# Side chains at the interface of a minibinder and nicotinamide-nucleotide adenylyltransferase

An arginine in a loop of the target, nicotinamide-nucleotide adenylyltransferase, touches each of the last three residues of the 69-residue minibinder reviewed here. All structures and binding outcomes are computational estimates, and none has been measured.

Target sequence: MRGFIIGRFQPFHKGHLEVIKKIAEEVDEIIIGIGSAQKSHTLENPFTAGERILMITQSLKDYDLTYYPIPIKDIEFNSIWVSYVESLTPPFDIVYSGNPLVRVLFEERGYEVKRPEMFNRKEYSGTEIRRRMLNGEKWEHLVPKAVVDVIKEIKGVERLRKLAQTDK

Starting binder: SNLTKKEALFKEMIDYVIEYLRVVDKDPKLENIALKLKEEFEKNIGNKKIIDSILSDIEKILKKFAFLD

The predicted pose of the binder on its target:
């Protein structure tokens, strides 16, 4: 049985990790869609798809988990979006999304859709983590250690702060 | 009273967007826009044309939040 979930992962954080671990209790394999894969180097999307994939793979390397990280670009055409996702992914049986539009689109194609269980949504959000990076507040405890290491390697906090200066 | 399928879907969509904008991606300006859409929905329950228009508007907003943050 194979599950599908999609996120921006800007950056990958502990909330995402907990969701993936919960899904792994229900399915044998997980397709991890990297949404808005074309976006990077903006305040809302500072990291490239490849950098986000590295964060995910390094965070998951010590788990006994079969998964497929797949970059998925945005498209403006809802009626073909599921077919577009299918063209990039192996077959899957269960979709995990809390977004009602995503649920409608997949259910209309015959998919079972489950809402993922979310924990500490206030602190475990990409928006809050990026805000802390910009303001010099503590953020490293909100992400897996591997994500801290990747962000330091790419000088990700410096990148984000420079972007904030140029958008003024 | 009972909501149509479209009205029930709108209610689920707008409630998701409002919670998201309050808790996950705090944005008071977008939250106020979402609250106004919810008010317009409540005033127009049973009006198919207005409900279809409101549903189209909320679908555009939800596309911005299609992915886990």
């Amino acid at each position: 049985m194979r599950g599908f979930i999609i996120g921006r992962f800007q950056p990958f954080h502990k909330g995402h990790l907990e969701v993936i671990k919960k899904i792994a209790e229900e399915v044998d394999e997980i397709i991890i869609g990297i949404g808005s894969a074309q976006k990077s180097h903006t305040l809302e999307n500072p990291f490239t798809a490849g950098e986000r994939i590295l964060m995910i793979t390094q965070s998951l390397k010590d788990y006994d988990l079969t998964y497929y990280p797949i970059p998925i670009k945005d498209i403006e055409f809802n009626s073909i979006w599921v077919s577009y996702v299918e063209s990039l992914t192996p077959p899957f049986d269960i979709v995990y999304s809390g977004n009602p539009l995503v649920r409608v689109l997949f259910e209309e194609r015959g998919y079972e859709v489950k809402r993922p269980e979310m924990f500490n949504r206030k602190e475990y959000s990409g928006t809050e983590i990026r805000r802390r990076m910009l303001n010099g507040e503590k953020w490293e405890h909100l992400v897996p250690k591997a994500v801290v290491d990747v962000i330091k390697e790419i000088k990700g906090v410096e990148r984000l702060r420079k972007l904030a200066q140029t958008d003024k | 009273s009972n909501l149509t399928k479209k009205e029930a879907l709108f209610k689920e969509m707008i409630d998701y967007v409002i919670e998201y904008l309050r808790v996950v991606d705090k944005d008071p300006k977008l939250e106020n826009i979402a609250l106004k859409l919810k008010e317009e929905f409540e005033k127009n329950i049973g009006n198919k044309k207005i409900i279809d228009s409101i549903l189209s508007d909320i679908e555009k907003i939800l596309k911005k939040f299609a992915f886990l943050d």

That arginine is target Arg8. The binder's tail runs alongside it, while binder helices 1 and 3 cover a patch around target Pro100. Each variant mutates the incumbent, the best binder so far, and is compared with it.

## 1. Positions 65 and 68

The predicted consequence of Phe65 to Gln with Leu68 to Thr is weakened binding. In the start, which stays the incumbent, binder Phe65 makes a backbone hydrogen bond to target Asn99, and Leu68 nestles against target Ile5, Gly7, His16 and Met118. The variant cannot be placed reliably, so blaming lost hydrophobic bulk is only an inference.

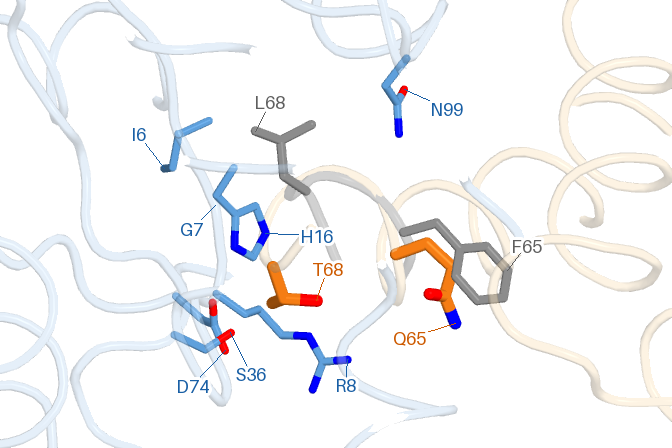
Phe65 to Gln and Leu68 to Thr, overlaid on the earlier pose near target Arg8, His16 and Asn99, with old side chains gray, new ones orange and target residues blue. These views use one predicted model apiece and draw its polar contacts as dashes; a bond that most other predictions lack is treated as absent in the text.

## 2. Position 65

With Phe65 to Leu introduced, predicted affinity rises, and the mutation is kept. This helix 3 residue retains its backbone hydrogen bond to target Asn99, while binder Lys63 gains one to the backbone of target Glu76. Leucine may seat the helix better, though its own contacts do not explain the gain.

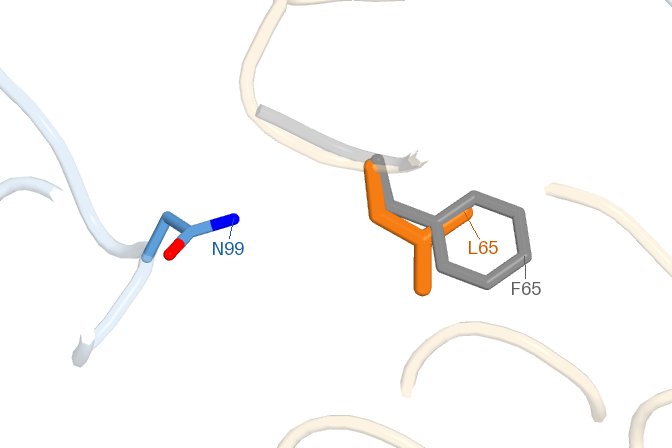
Phe65 to Leu beside target Asn99.

## 3. Positions 19 and 66

Judged against the incumbent, Glu19 to Asp with Ala66 to Met improves modelled binding, and both carry forward. Binder Ala66 only grazes the target, whereas methionine reaches target Trp81 and Val102, plausibly filling a hydrophobic recess. Binder Asp19 forms a salt bridge with target Arg121, which Glu19 no longer holds steadily in the incumbent. Either mutation could be responsible.

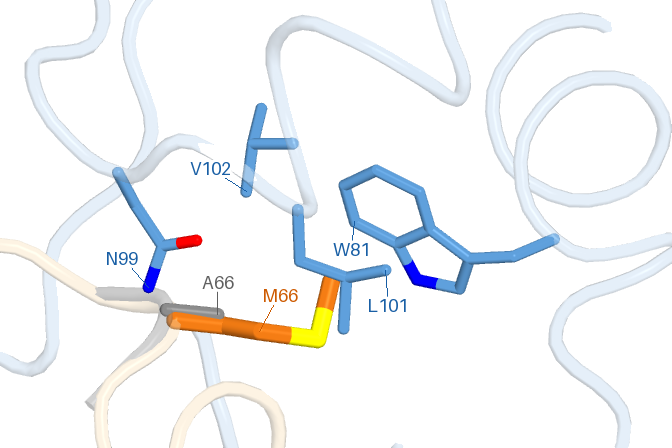
Ala66 to Met near target Trp81 and Val102.

## 4. Positions 59 and 66

The binder bearing Glu59 to Arg and Met66 to Val is expected to engage the target far less tightly than the incumbent. Binder position 59 stays peripheral, and Val66 still meets target Trp81 and Val102, adding Phe77. However, binder Lys63 trades hydrogen bonds to target Ile75 and Asn78 for contacts with Glu76 and Phe77. The short, branched valine may shift this region unfavorably, but its effect is not isolated.

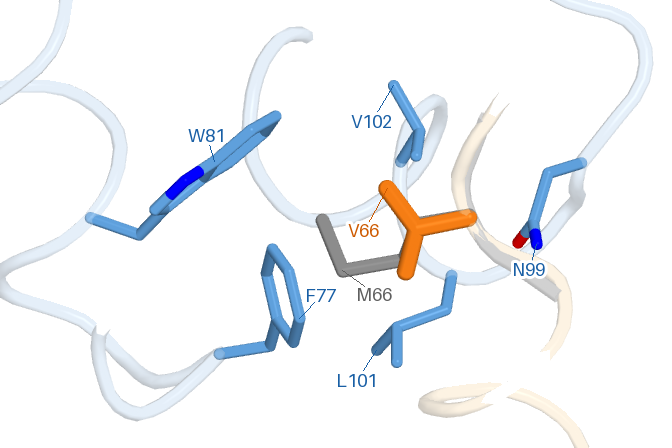
Met66 to Val among target Phe77, Trp81 and Val102.

## 5. Positions 12 and 16

As a result of Glu12 to Asp and Tyr16 to Trp, computed affinity decreases. Binder Trp16 covers target Gly98, Asn99 and Pro100 as tyrosine does, adding a hydrogen bond to the Gly98 backbone. Binder Asp12 loses both the contact with target Pro100 and the salt bridge to Arg103, suggesting that glutamate's extra methylene supplies useful reach.

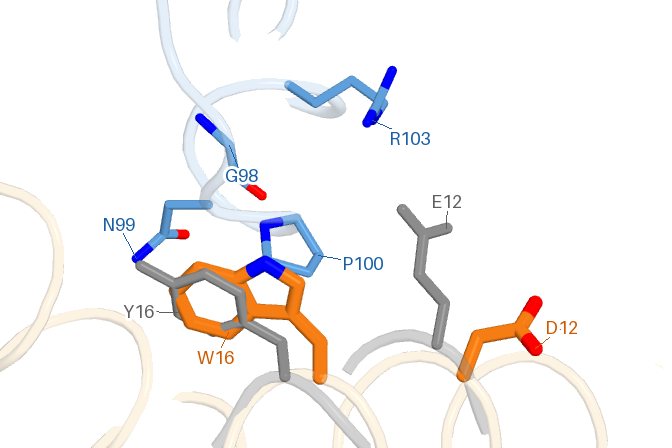
Glu12 to Asp and Tyr16 to Trp near target Gly98, Pro100 and Arg103.

## 6. Positions 9 and 67

Leu9 to Phe with Phe67 to Leu is predicted to strongly disfavor complex formation. In the incumbent, binder Leu9 rests on target Val104, and Phe67 lies against target Ile6, Gly7, Arg8, Gly35 and Ser36. No dependable model of the new complex emerges, so contacts cannot explain the drop.

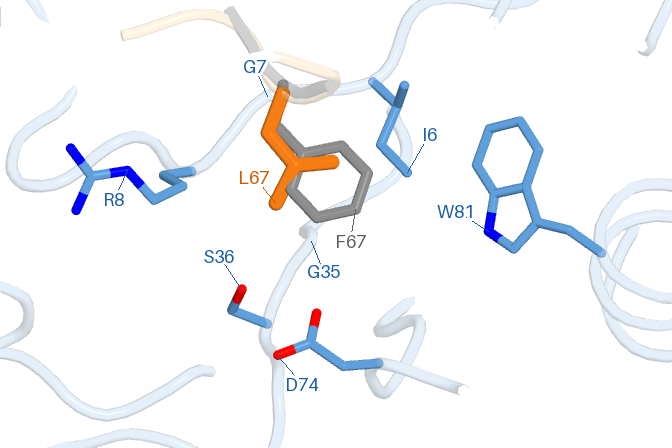
Phe67 to Leu near target Ile6, Arg8 and Ser36.

## 7. Positions 67 and 68

The modelled consequence of Phe67 to Leu with Leu68 to Phe is weaker binding. Binder Leu67 keeps the same partners, and Phe68 adds target Val19, but binder Asp69 loses its hydrogen bond to the backbone of target Thr127. A ring at 68 may displace the tail, or leucine at 67 may fill its space less well.

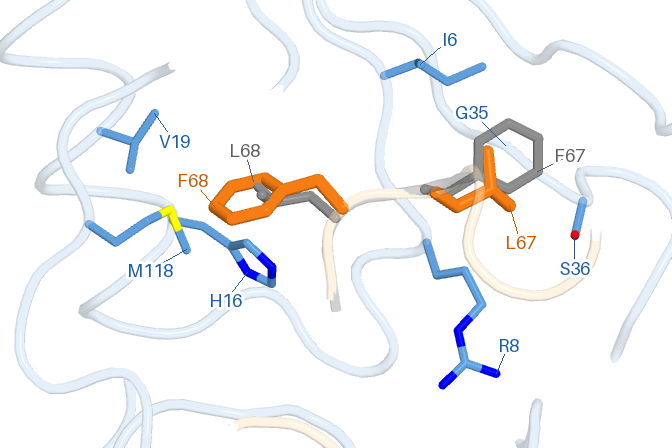
Phe67 to Leu and Leu68 to Phe near target Arg8, His16, Val19 and Met118.

## 8. Positions 16 and 19

With Tyr16 to Lys and Asp19 to Gln introduced, predicted affinity falls sharply. The binder gives up the ring covering target Gly98 through Pro100 and the charge pairing with target Arg121. Its new placement is uncertain, but lysine seems poorly suited to a surface flanked by arginines.

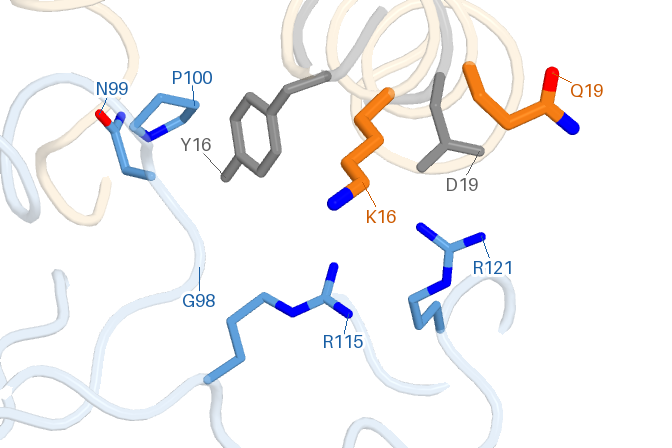
Tyr16 to Lys and Asp19 to Gln, overlaid on the earlier pose near target Pro100, Arg115 and Arg121.

## 9. Positions 25 and 65

Against the incumbent, Asp25 to Ser with Leu65 to Gln greatly diminishes computed binding. Binder Ser25 loses aspartate's hydrogen bond and packing with target Thr127, while Gln65 keeps the backbone bond to target Asn99. Both variants with glutamine at 65 fare poorly, hinting at a hydrophobic preference, although each includes another mutation.

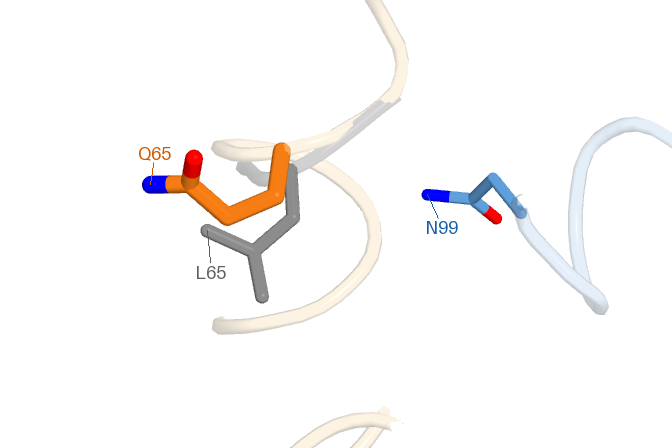
Leu65 to Gln beside target Asn99.

## 10. Position 67

The binder bearing Phe67 to Tyr is predicted to engage the target more tightly and becomes the incumbent. The ring keeps its contacts with target Ile6, Gly7, Arg8, Gly35 and Ser36, and a hydrogen bond to target Asp74 appears. Since a hydroxyl is the only addition, that bond is the likely source of the gain.

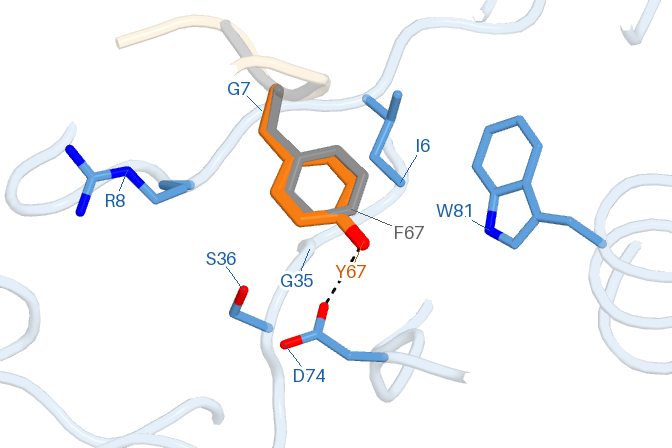
Phe67 to Tyr near target Arg8, Ser36 and Asp74.

## 11. Positions 16 and 19

As a result of Tyr16 to Arg and Asp19 to Leu, expected affinity decreases steeply. Again the binder loses its aromatic cover for target Pro100 and its acidic partner for target Arg121, and no trustworthy pose results. Added positive charge near target arginines may contribute.

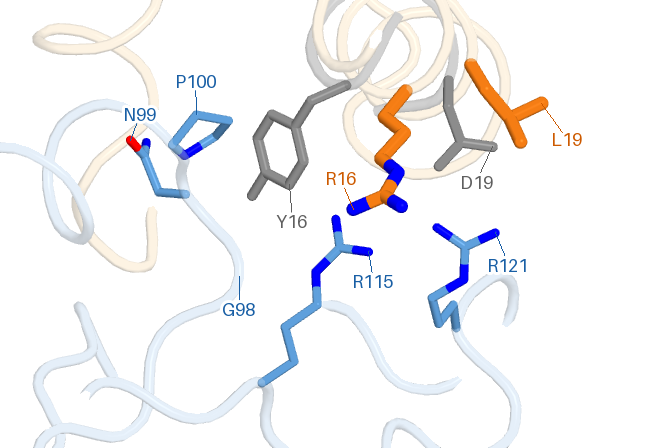
Tyr16 to Arg and Asp19 to Leu, overlaid on the earlier pose near target Pro100, Arg115 and Arg121.

## 12. Positions 25 and 67

Asp25 to Ser with Tyr67 to Thr heavily disfavors complex formation in the prediction. Binder Thr67 still touches target Ile6 through Arg8 but no longer reaches Gly35, Ser36 or Asp74, and binder Ser25 lets go of target Thr127. An underfilled pocket at 67 is a plausible cause, though Ser25 also accompanies the large loss in variant 9.

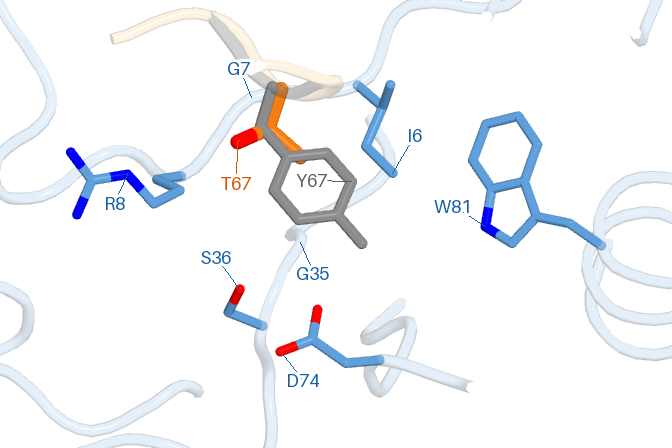
Tyr67 to Thr near target Arg8, Gly35, Ser36 and Asp74.

## 13. Position 19

The computed consequence of Asp19 to Trp is weakened binding. The salt bridge to target Arg121 disappears, and tryptophan finds no stable partner. Binder Val23 and Val24 also lose contact with target Arg121 and Ser125, respectively, so the bulky ring may disturb the neighboring stretch of helix 1.

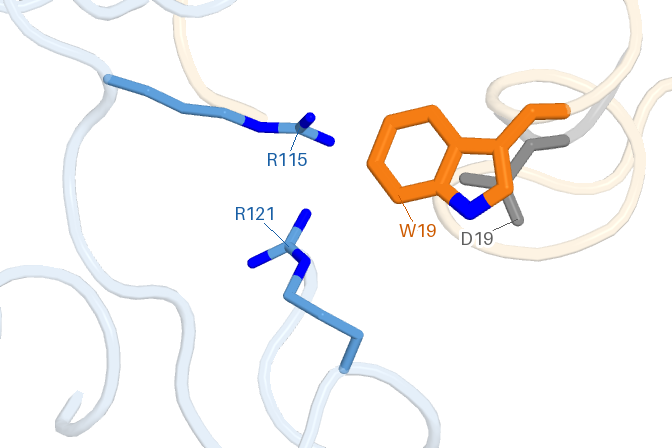
Asp19 to Trp near target Arg115 and Arg121.

## 14. Positions 20 and 25

With Tyr20 to Glu and Asp25 to Arg introduced, modelled affinity rises, and both are kept. Binder Glu20 pairs with target Arg121, where tyrosine has no lasting contact. Binder Arg25 gives up target Thr127 and sits near the like charge of target Arg8, but binder Lys26 gains a salt bridge to target Glu128 and a hydrogen bond to the Lys122 backbone. The new pairings probably outweigh any repulsion.

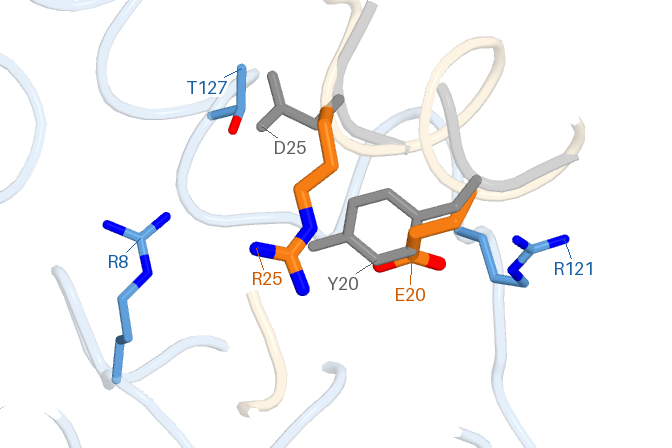
Tyr20 to Glu and Asp25 to Arg near target Arg8, Arg121 and Thr127.

## 15. Positions 16 and 20

Judged against the incumbent, Tyr16 to Asp with Glu20 to Gln confers much poorer predicted binding. Binder Asp16 leaves target Gly98 through Pro100, Gln20 merely brushes target Arg121, and binder Glu12 loses target Pro100 and Arg103. Either charge at 16 now accompanies a large loss, which suggests the ring matters, although each such variant also removes an acid facing Arg121.

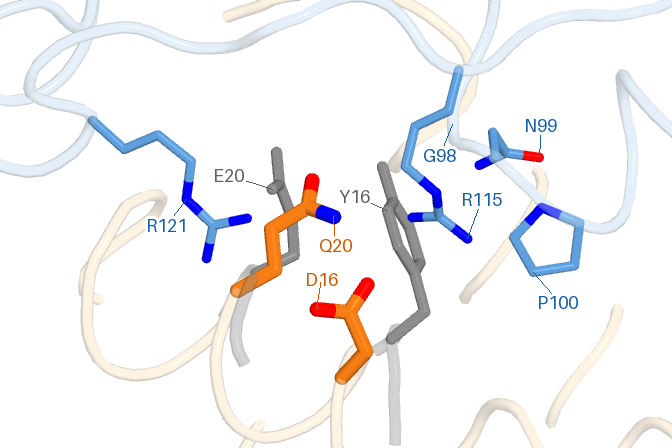
Tyr16 to Asp and Glu20 to Gln near target Pro100, Arg115 and Arg121.

## 16. Positions 10 and 17

The binder bearing Phe10 to Val and Val17 to Ala is expected to hold the target more tightly and becomes the incumbent. Neither helix 1 position touches the target consistently, before or after, so contacts leave the gain unexplained. Smaller side chains might change how the binder's helices settle together.

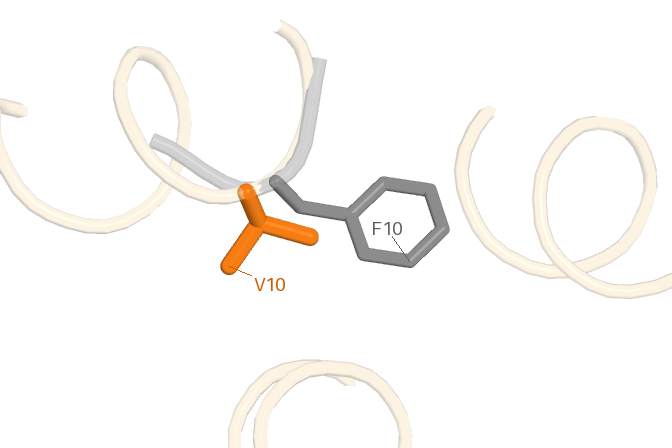
Phe10 to Val, with no target residue close enough to draw.

## 17. Position 25

After Arg25 to Ala, computed affinity roughly holds, and the incumbent stays. Alanine removes the positive charge near target Arg8 and only skims Thr127, while binder Asp69 loses a backbone-to-backbone hydrogen bond with target Gly126. Arginine itself thus seems to add little, which points toward Glu20 in variant 14 without proving its role.

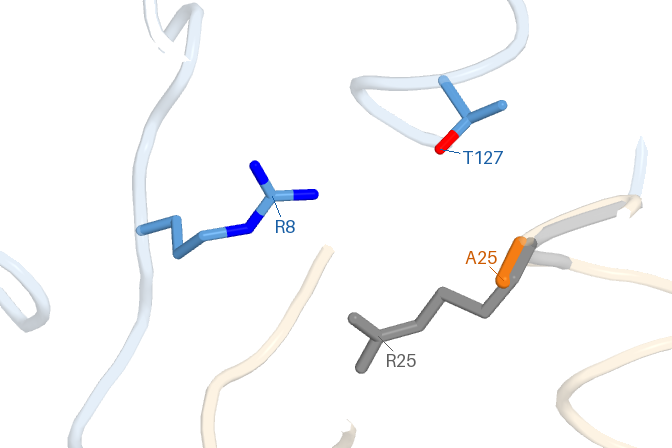
Arg25 to Ala near target Arg8 and Thr127.

## 18. Positions 19 and 69

Asp19 to Ala with Asp69 to Glu is predicted to leave complex formation largely unaffected, and neither is kept. Binder Ala19 loses the salt bridge to target Arg121, though binder Glu20 remains available. Binder Glu69 keeps its salt bridge to target Arg8 and adds one to Arg130, but loses a backbone bond to His16. The mutations may each be harmless, or may cancel.

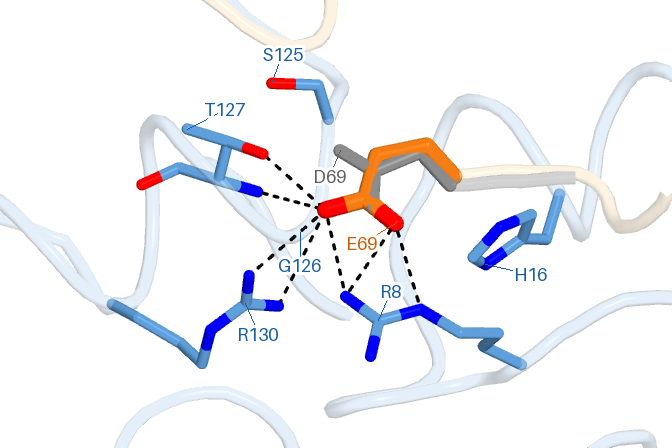
Asp69 to Glu among target Arg8, Thr127 and Arg130.

## 19. Positions 62 and 69

The expected consequence of Leu62 to Phe with Asp69 to His is much weaker binding. Binder Phe62 still lies on target Pro100 and Leu101 but loses the backbone hydrogen bond to Asn99. Binder His69 replaces the salt bridge to target Arg8 with a hydrogen bond. Crowding at helix 3 and the missing negative charge are both plausible causes.

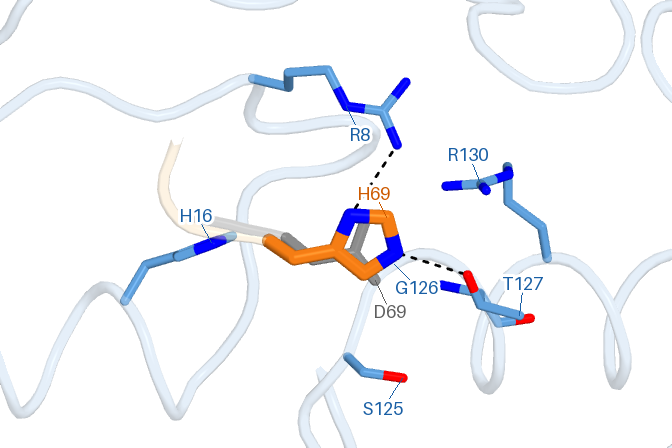
Asp69 to His among target Arg8, Gly126 and Thr127.

## The best design and what the target wants

Variant 16 is the best overall, with far better predicted binding than the start. It carries Phe10 to Val, Val17 to Ala, Glu19 to Asp, Tyr20 to Glu, Asp25 to Arg, Phe65 to Leu, Ala66 to Met and Phe67 to Tyr.

Final binder: SNLTKKEALVKEMIDYAIDELRVVRKDPKLENIALKLKEEFEKNIGNKKIIDSILSDIEKILKKLMYLD

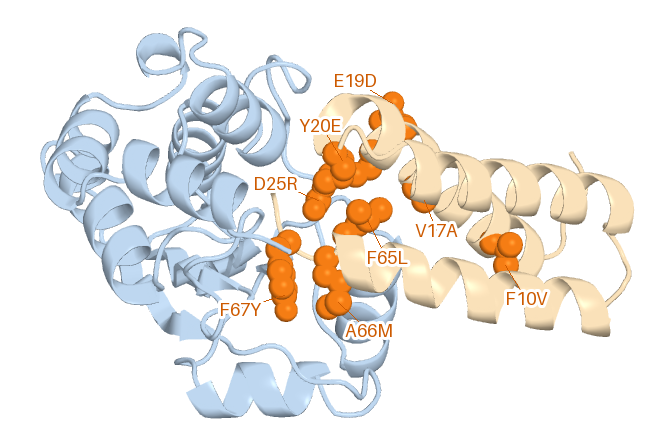
The final complex, with the target pale blue, the binder pale orange and side chains that differ from the start as orange spheres.

The predictions favor a closely fitted binder tail: methionine at 66 against target Trp81 and Val102, tyrosine at 67 reaching target Asp74, leucine at 68 against target Ile5, His16 and Met118, and an acid at 69 for target Arg8. Leucines at binder positions 62 and 65 suit the approach past target Asn99. Only the gains from Leu65 and Tyr67 are isolated by single mutations.

On binder helix 1, they favor Leu9 on target Val104, Glu12 reaching target Arg103, Tyr16 over target Pro100, and an acid at 19 or 20 for target Arg121. The smaller pair at binder positions 10 and 17 is preferred, and 25 accepts arginine or alanine. Mostly on the evidence of paired mutations, they argue against charge at 16, serine at 25, glutamine at 65, short branched residues at 66 or 67, and aromatic bulk at 9, 19, 62 or 68.